The target is a bacterial cold-shock protein, with the sequence: MSKGTVKWFNNQKGYGFICDEEGNDLFVHYSGIVSEMEYKTLKEGAEVEYEVSEGDKGPQAVNVKAV

The starting binder is a nanobody, numbered sequentially along its chain: EVQLLESGGGLVQAGDSLRLSCAASGRTFSTLIMGWFRQAPGKEREFVAAITSSGGYPYYADSVKGRFTISRDNAKNTVYLQMNSLKPEDTAIYYCAALDLSSGGNMFDAGDYQYWGQGTQVTVSS

Folding the sequences together gives this model.
Amino acid sequence: MSKGTVKWFNNQKGYGFICDEEGNDLFVHYSGIVSEMEYKTLKEGAEVEYEVSEGDKGPQAVNVKAV
Amino acid sequence: EVQLLESGGGLVQAGDSLRLSCAASGRTFSTLIMGWFRQAPGKEREFVAAITSSGGYPYYADSVKGRFTISRDNAKNTVYLQMNSLKPEDTAIYYCAALDLSSGGNMFDAGDYQYWGQGTQVTVSS
């Protein structure tokens, strides 16, 4: 599991970016968010844990959980 | 303001390699998503590759995965596109583009990019 901070998440389009520990911005799609609620989103500035997985176009955050 | 200048295009044969460069000047290279798009005659501009800000995760269109590599050199404010195993269908004008990460724009959509270079022609003969 990696740690990072949510840079922003667009609730309307369902994607955003997490800033990793090296300061790099990693793509996150709503399908990679772990939430008990049907509506999956991330709050700007939230600390998260995640894994990096290879998506259709490149790496993305998956199993993203607020900490 | 950001200004973008592409170089490295040319005429090559199928199977050859080319490396495109895009020098960025102006403010804050490290906050920009850098992208490459291409446009063949009579076609819409299409996504080729993008790399997220400062140390960057790379992203690619299906048609170029495994053949093209995007990278950036933050010390030189330059983004590169290494194009290997070129095919005639890669023939196009290649555009460097930049998207301010804070805009909320889609890095895969040309319409969301804010800054564009003039383009460089790549022609791949069979």
């Amino acid at each position: 599991m990696s740690k990072g901070t949510v840079k922003w998440f667009n609730n309307q389009k369902g994607y955003g970016f997490i800033c990793d520990e090296e300061g790099n911005d990693l793509f996150v799609h709503y399908s990679g968010i772990v939430s008990e609620m049907e509506y999956k989103t991330l709050k700007e500035g939230a600390e998260v844990e995640y894994e990096v997985s290879e998506g259709d176009k490149g790496p993305q955050a998956v199993n993203v959980k607020a900490v | 303001e950001v200004q973008l200048l592409e170089s490295g295009g040319g005429l090559v044969q199928a199977g050859d390699s080319l490396r495109l460069s895009c020098a960025a000047s102006g403010r804050t290279f490290s906050t920009l998503i850098m992208g490459w798009f291409r446009q063949a005659p009579g076609k819409e501009r299409e996504f080729v590759a993008a790399i997220t800000s400062s140390g960057g995760y790379p992203y690619y269109a299906d048609s170029v995965k495994g053949r093209f590599t995007i990278s950036r050199d933050n010390a030189k404010n330059t983004v590169y596109l290494q194009m290997n195993s070129l095919k005639p269908e890669d023939t196009a004008i290649y555009y460097c583009a930049a998207l301010d990460l804070s805009s909320g724009g889609n890095m895969f959509d040309a319409g969301d990019y804010q800054y564009w270079g003039q383009g460089t022609q790549v022609t791949v003969s069979s």

All structures and effects on binding described here are computed predictions, and none has been measured.

Relative to the starting design, asparagine in place of Thr52 and tyrosine in place of Gly55, both in CDR2, make the nanobody a far poorer predicted binder. Thr52 packs against the target's Asp25 and hydrogen-bonds to its backbone, while the backbone of Gly55 bonds to the target's Asn24. The mutant has no reliable pose, so neither substitution can be singled out. The starting design remains the incumbent.

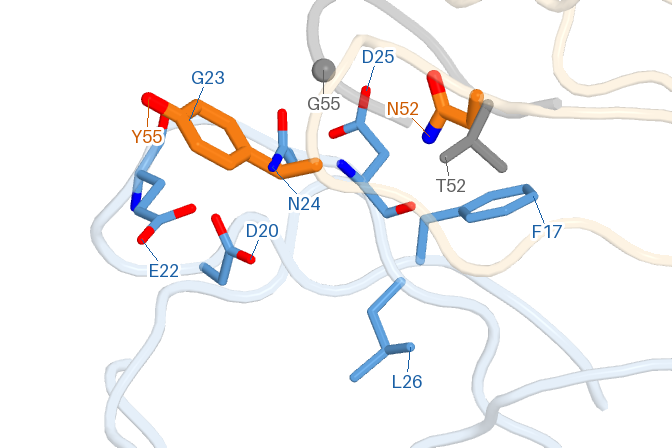
Asparagine in place of Thr52 and tyrosine in place of Gly55, laid onto the earlier pose near the target's Asn24 and Asp25, with old side chains gray, new ones orange and target residues blue. Only one of the repeated predictions is pictured each time, with dashes for its possible hydrogen bonds; the text counts only contacts that most of the models share.

Given tryptophan in place of Pro58 in CDR2 and leucine in place of Gly104 in CDR3, the mutant is expected to roughly equal the incumbent in binding. Position 58 only grazes the target with either residue. Leu104 keeps the backbone hydrogen bond to the target's Tyr15 and adds packing against its Trp8. Meanwhile the binder's Ser54 gains a bond to the target's Asn24, but Thr52 and Ser53 release the target's Asp25. Gains and losses may cancel, and neither substitution is retained.

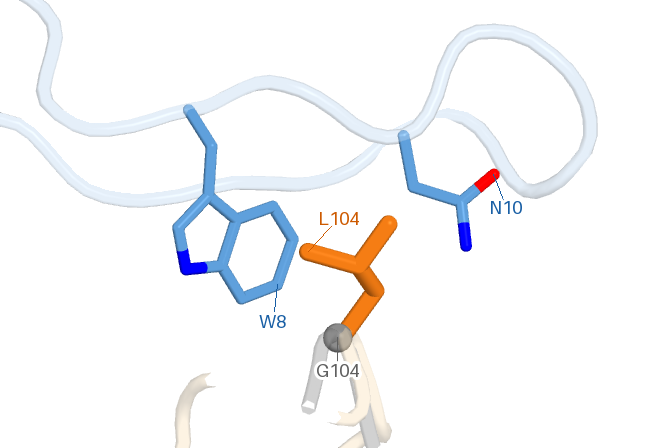
Leucine in place of Gly104, beside the target's Trp8 and Asn10.

Applied to this binder, glycine in place of Pro58 with leucine in place of Phe108 is predicted to be highly detrimental. Pro58 makes little contact, but Phe108 in CDR3 rests on the target's Phe27 and Lys57. No dependable complex emerges. A more flexible backbone or the loss of the aromatic ring could be responsible.

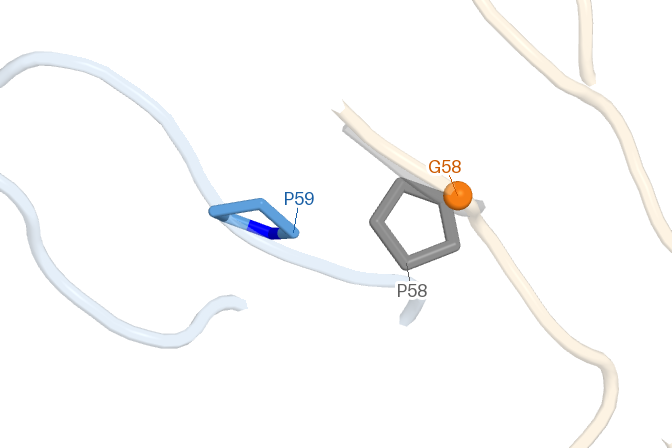
Glycine in place of Pro58, near the target's Pro59.

The mutant with histidine in place of Thr52 and isoleucine in place of Phe108 is predicted to bind much more weakly than the incumbent. It alters both a contact with the target's Asp25 and the ring lying on its Phe27, and cannot be placed with confidence. Aliphatic residues may be poor stand-ins for that ring, although neither is tested alone.

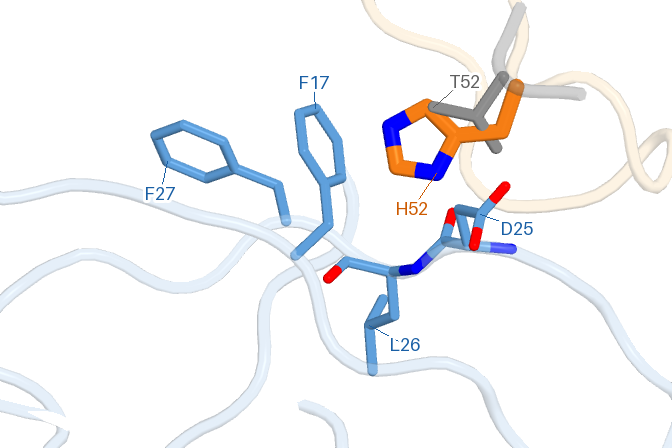
Histidine in place of Thr52, laid onto the earlier pose among the target's Phe17, Asp25, Leu26 and Phe27.

For the modelled complex, glutamate in place of Pro58 is an affinity-reducing change. Glutamate stays as peripheral as proline, and the differences appear elsewhere. The binder's Thr52 and Tyr59 lose their bonds to the backbone of the target's Asp25 and Phe27, respectively, and Met107 leaves Phe27. A new bond from Ser54 to the target's Asn24 apparently does not compensate. Position 58 thus seems to influence how its neighbours sit.

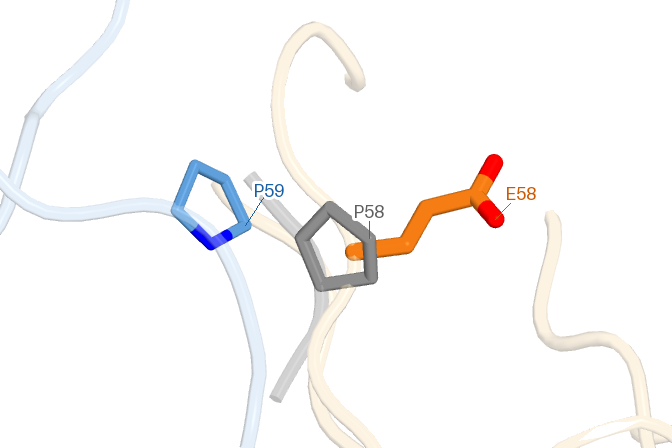
Glutamate in place of Pro58, near the target's Pro59.

Relative to the incumbent, glutamate in place of Leu101 in CDR3 gives a poorer predicted binder. The leucine packs on the target's Lys7, Phe17 and Asp25, and its backbone bonds to Trp8. The mutant's pose is uncertain, but a carboxylate is plausibly ill suited to a site between an aromatic ring and another acid.

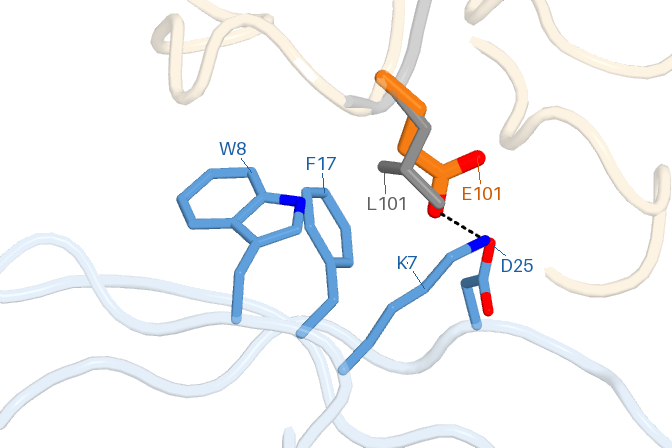
Glutamate in place of Leu101, with the target's Lys7, Trp8, Phe17 and Asp25.

Given arginine in place of Gly104, the mutant is expected to far surpass the incumbent in binding. Glycine offers only a backbone bond to the target's Tyr15. Arginine preserves it, lies against the target's Trp8 and forms a salt bridge with its Glu44. The earlier leucine, in a double mutant, also reached Trp8 without a net gain, which suggests that the charge pairing matters. This mutant becomes the incumbent.

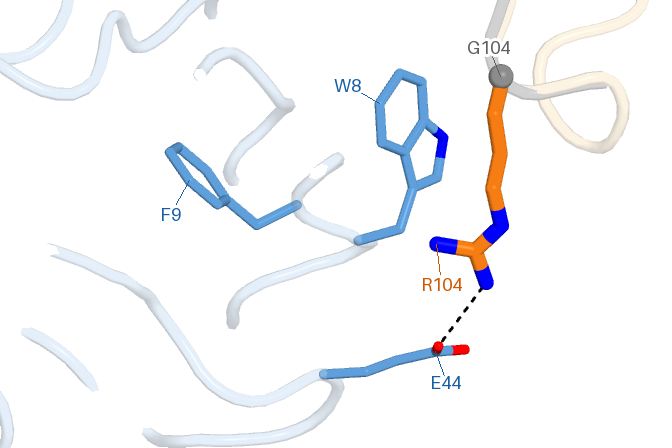
Arginine in place of Gly104, with the target's Trp8, Phe9 and Glu44.

Applied to the new incumbent, asparagine in place of Ser53 in CDR2 with tyrosine in place of Leu101 is predicted to be strongly detrimental. The serine's hydrogen bond to the target's Asp25 disappears. Tyr101 keeps only the target's Lys7, giving up the leucine's contacts with Trp8, Phe17 and Asp25, perhaps because the ring does not fit. New contacts from the binder's Thr52 and Gly105 do not appear to make up the loss.

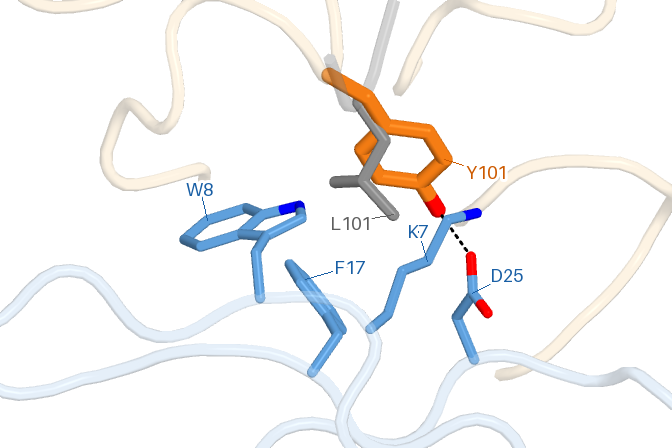
Tyrosine in place of Leu101, with the target's Lys7, Trp8, Phe17 and Asp25.

The mutant with leucine in place of Arg104 and lysine in place of Phe108 is predicted to show much weaker binding than the incumbent. No trustworthy pose is found. Leucine cannot form the salt bridge to the target's Glu44, and lysine would put a positive charge where a ring packed on the target's Lys57. Either could be costly.

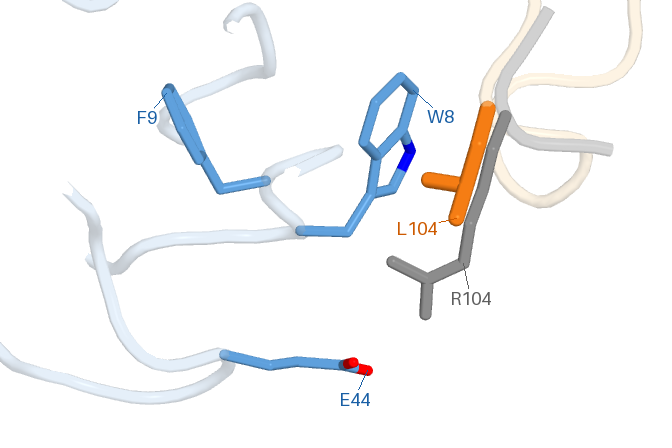
Leucine in place of Arg104, laid onto the earlier pose beside the target's Trp8, Phe9 and Glu44.

In the computed complex, histidine in place of Ser53 is a sharply affinity-reducing change. Yet histidine still hydrogen-bonds to the target's Asp25, packs on Asn24 and Asp25, and adds a bond to the backbone of Gly23. The binder's Lys65 also gains a backbone partner in the target's Gly55. These contacts do not explain the result, and they show that extra contacts need not mean a better prediction.

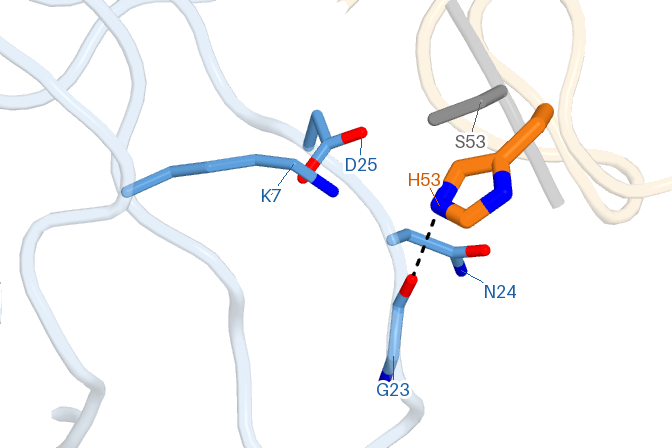
Histidine in place of Ser53, with the target's Lys7, Gly23, Asn24 and Asp25.

Relative to the incumbent, threonine in place of Ser54 in CDR2 yields a roughly equivalent predicted binder. Serine packs on the target's Asn24, whereas threonine touches the adjacent Gly23 and bonds to its backbone. One small hydroxyl residue seems to serve as well as the other, and serine stays.

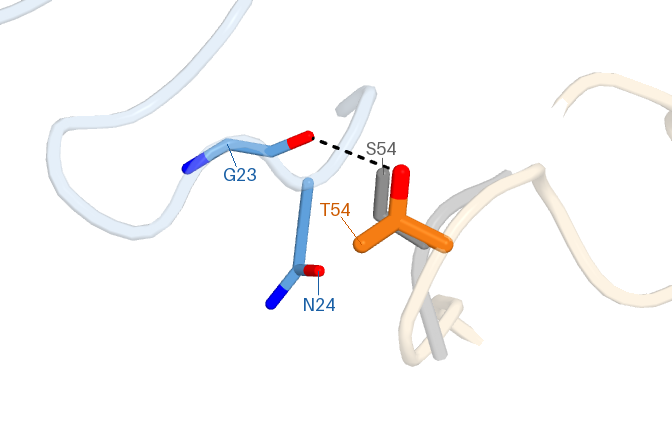
Threonine in place of Ser54, beside the target's Gly23 and Asn24.

Given tryptophan in place of Ile33 in CDR1 and serine in place of Gly56 in CDR2, the mutant is expected to fall far short of the incumbent in binding. Tryptophan keeps the isoleucine's contact with the target's Phe17 and also bonds to its Asp25, while Ser56 bonds to its Asn24. However, the binder's Ser53 loses Asp25, and Leu101 loses both the target's Lys7 and its backbone bond to Trp8. The bulky indole may be displacing its neighbours.

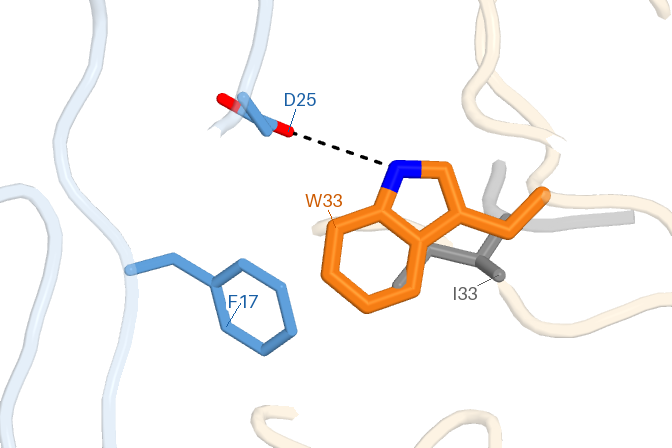
Tryptophan in place of Ile33, with the target's Phe17 and Asp25.

Applied to this binder, serine in place of Tyr59 in CDR2 with proline in place of Leu101 is predicted to be severely detrimental. Tyr59 bonds to the backbone of the target's Phe27 and Pro59 and packs on these and on its Lys57 and Gly58. Serine is probably too short to do so, and proline lacks both the leucine's reach and a backbone NH. The mutant has no credible pose.

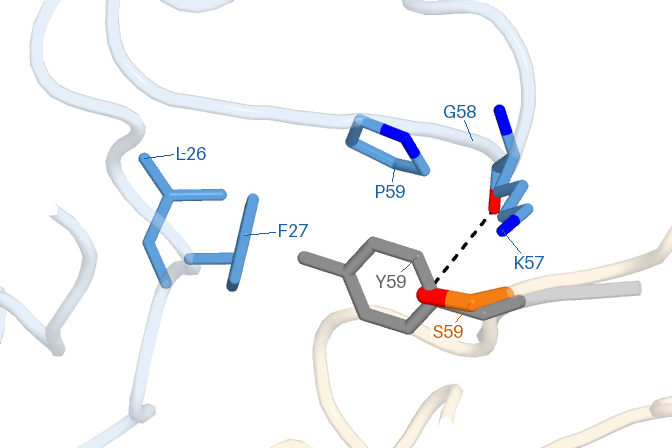
Serine in place of Tyr59, with the target's Leu26, Phe27, Lys57, Gly58 and Pro59.

The mutant with alanine in place of Gly56 and proline in place of Met107 in CDR3 is expected to bind more strongly than the incumbent. Alanine packs on the target's Asn24, which glycine only brushes. Proline keeps the methionine's contact with the target's Phe17 but not with Phe27, and the binder's Thr52 and Ser53 loosen their hold on the target's Asp25. Both substitutions restrict the backbone, which may help settle the loops, though their shares are unknown. Both are carried forward.

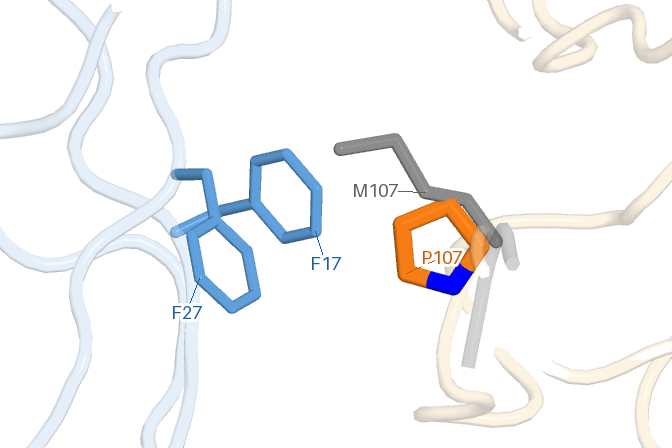
Proline in place of Met107, with the target's Phe17 and Phe27.

For the modelled complex, glycine in place of Thr28 with leucine in place of Ile33, both in CDR1, is an affinity-enhancing change. Position 28 makes no consistent contact either way, and leucine packs on the target's Phe17 as isoleucine did. The binder's Tyr57 loses its bond to the target's Asp20, and Leu101 stops packing on its Trp8, so the contacts leave the gain unexplained. Both substitutions join the incumbent.

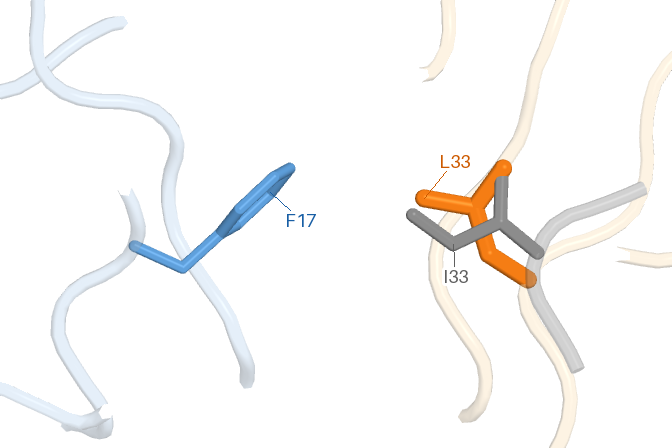
Leucine in place of Ile33, against the target's Phe17.

Relative to this incumbent, glycine in place of Tyr57 in CDR2 and isoleucine in place of Asn106 in CDR3 make a much poorer predicted binder. Tyr57 covers the target's Asn24, Asp25, Leu26 and Pro59, whereas glycine scarcely reaches Pro59. Ile106 packs on the target's Tyr15 and Phe27 but lacks the backbone bond that asparagine made to Tyr15. The binder's Leu33 also leaves the target's Phe17. Removing the tyrosine's broad surface is a likely contributor.

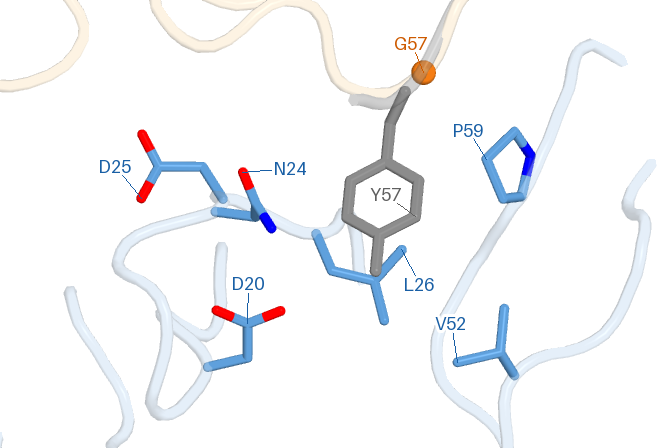
Glycine in place of Tyr57, with the target's Asp20, Asn24, Asp25, Leu26, Val52 and Pro59.

Given arginine in place of Thr52 and leucine in place of Asn106, the mutant is expected to bind far less well than the incumbent. Thr52 now only skims the target's Phe17 and Asp25, while Asn106 engages its Tyr15. No reliable pose results. As with asparagine and histidine at position 52, there may be too little room, but each of these comes with a second substitution.

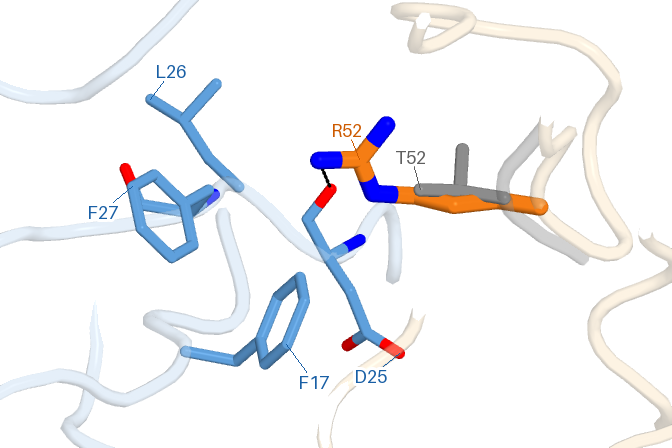
Arginine in place of Thr52, among the target's Phe17, Asp25, Leu26 and Phe27.

Applied to this binder, histidine in place of Ala56 with tryptophan in place of Asn106 is predicted to be very detrimental. Histidine still packs on the target's Asn24, and tryptophan keeps both contacts with the target's Tyr15 while adding Phe27. The binder's Leu33 again loses the target's Phe17, as it did with Ile106, hinting that a hydrophobic residue at 106 shifts the fit. The incumbent is unchanged.

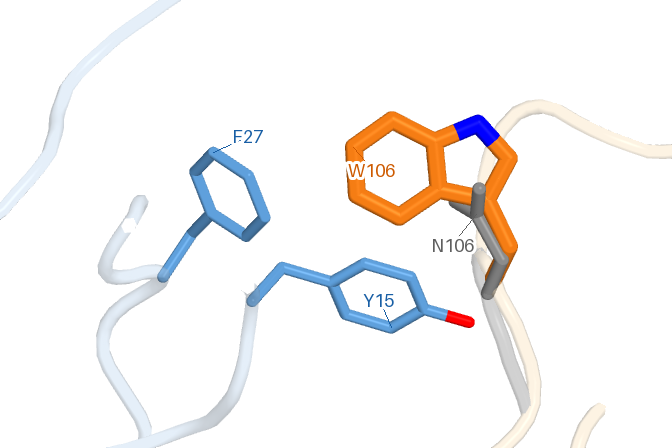
Tryptophan in place of Asn106, with the target's Tyr15 and Phe27.

The best design overall carries Gly28, Leu33, Ala56, Arg104 and Pro107, has a confidently modelled interface, and is predicted to bind far better than the starting design. Its sequence is: EVQLLESGGGLVQAGDSLRLSCAASGRGFSTLLMGWFRQAPGKEREFVAAITSSGAYPYYADSVKGRFTISRDNAKNTVYLQMNSLKPEDTAIYYCAALDLSSRGNPFDAGDYQYWGQGTQVTVSS

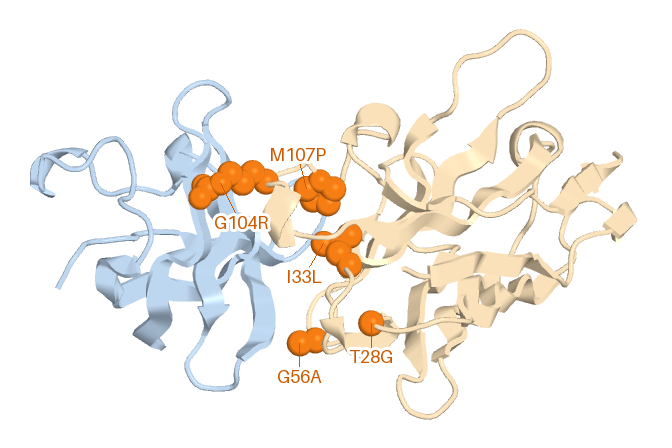
The final complex, with the target pale blue, the binder pale orange and side chains that differ from the start as orange spheres.

The predictions favor a binder that covers the target's exposed aromatic residues with well-fitted side chains. The target's Phe17 is met by the moderately sized, nonpolar Leu33, Leu101 and Pro107, and its Phe27 by the rings of Tyr59 and Phe108. The clearest single gain comes from arginine at 104, long enough to lie on the target's Trp8 and pair with its Glu44. The binder's Tyr57 spans the target's Asn24 to Leu26, and Asn106 engages its Tyr15. The framework contributes too, with Phe47, Tyr60 and Lys65 holding the target's loop at Asp56 and Lys57.

The predictions also favor small residues at binder positions 52 to 56, where the bonds to the target's Asp25 appear dispensable. They disfavor glutamate at 58 or 101 and histidine at 53. Less certainly, since the substitutions come in pairs, they disfavor losing the rings at 57, 59 or 108, tryptophan at 33, and large hydrophobic residues at 106. A new contact is no advantage in itself, particularly when it comes with the loss of existing packing on the target's aromatic face.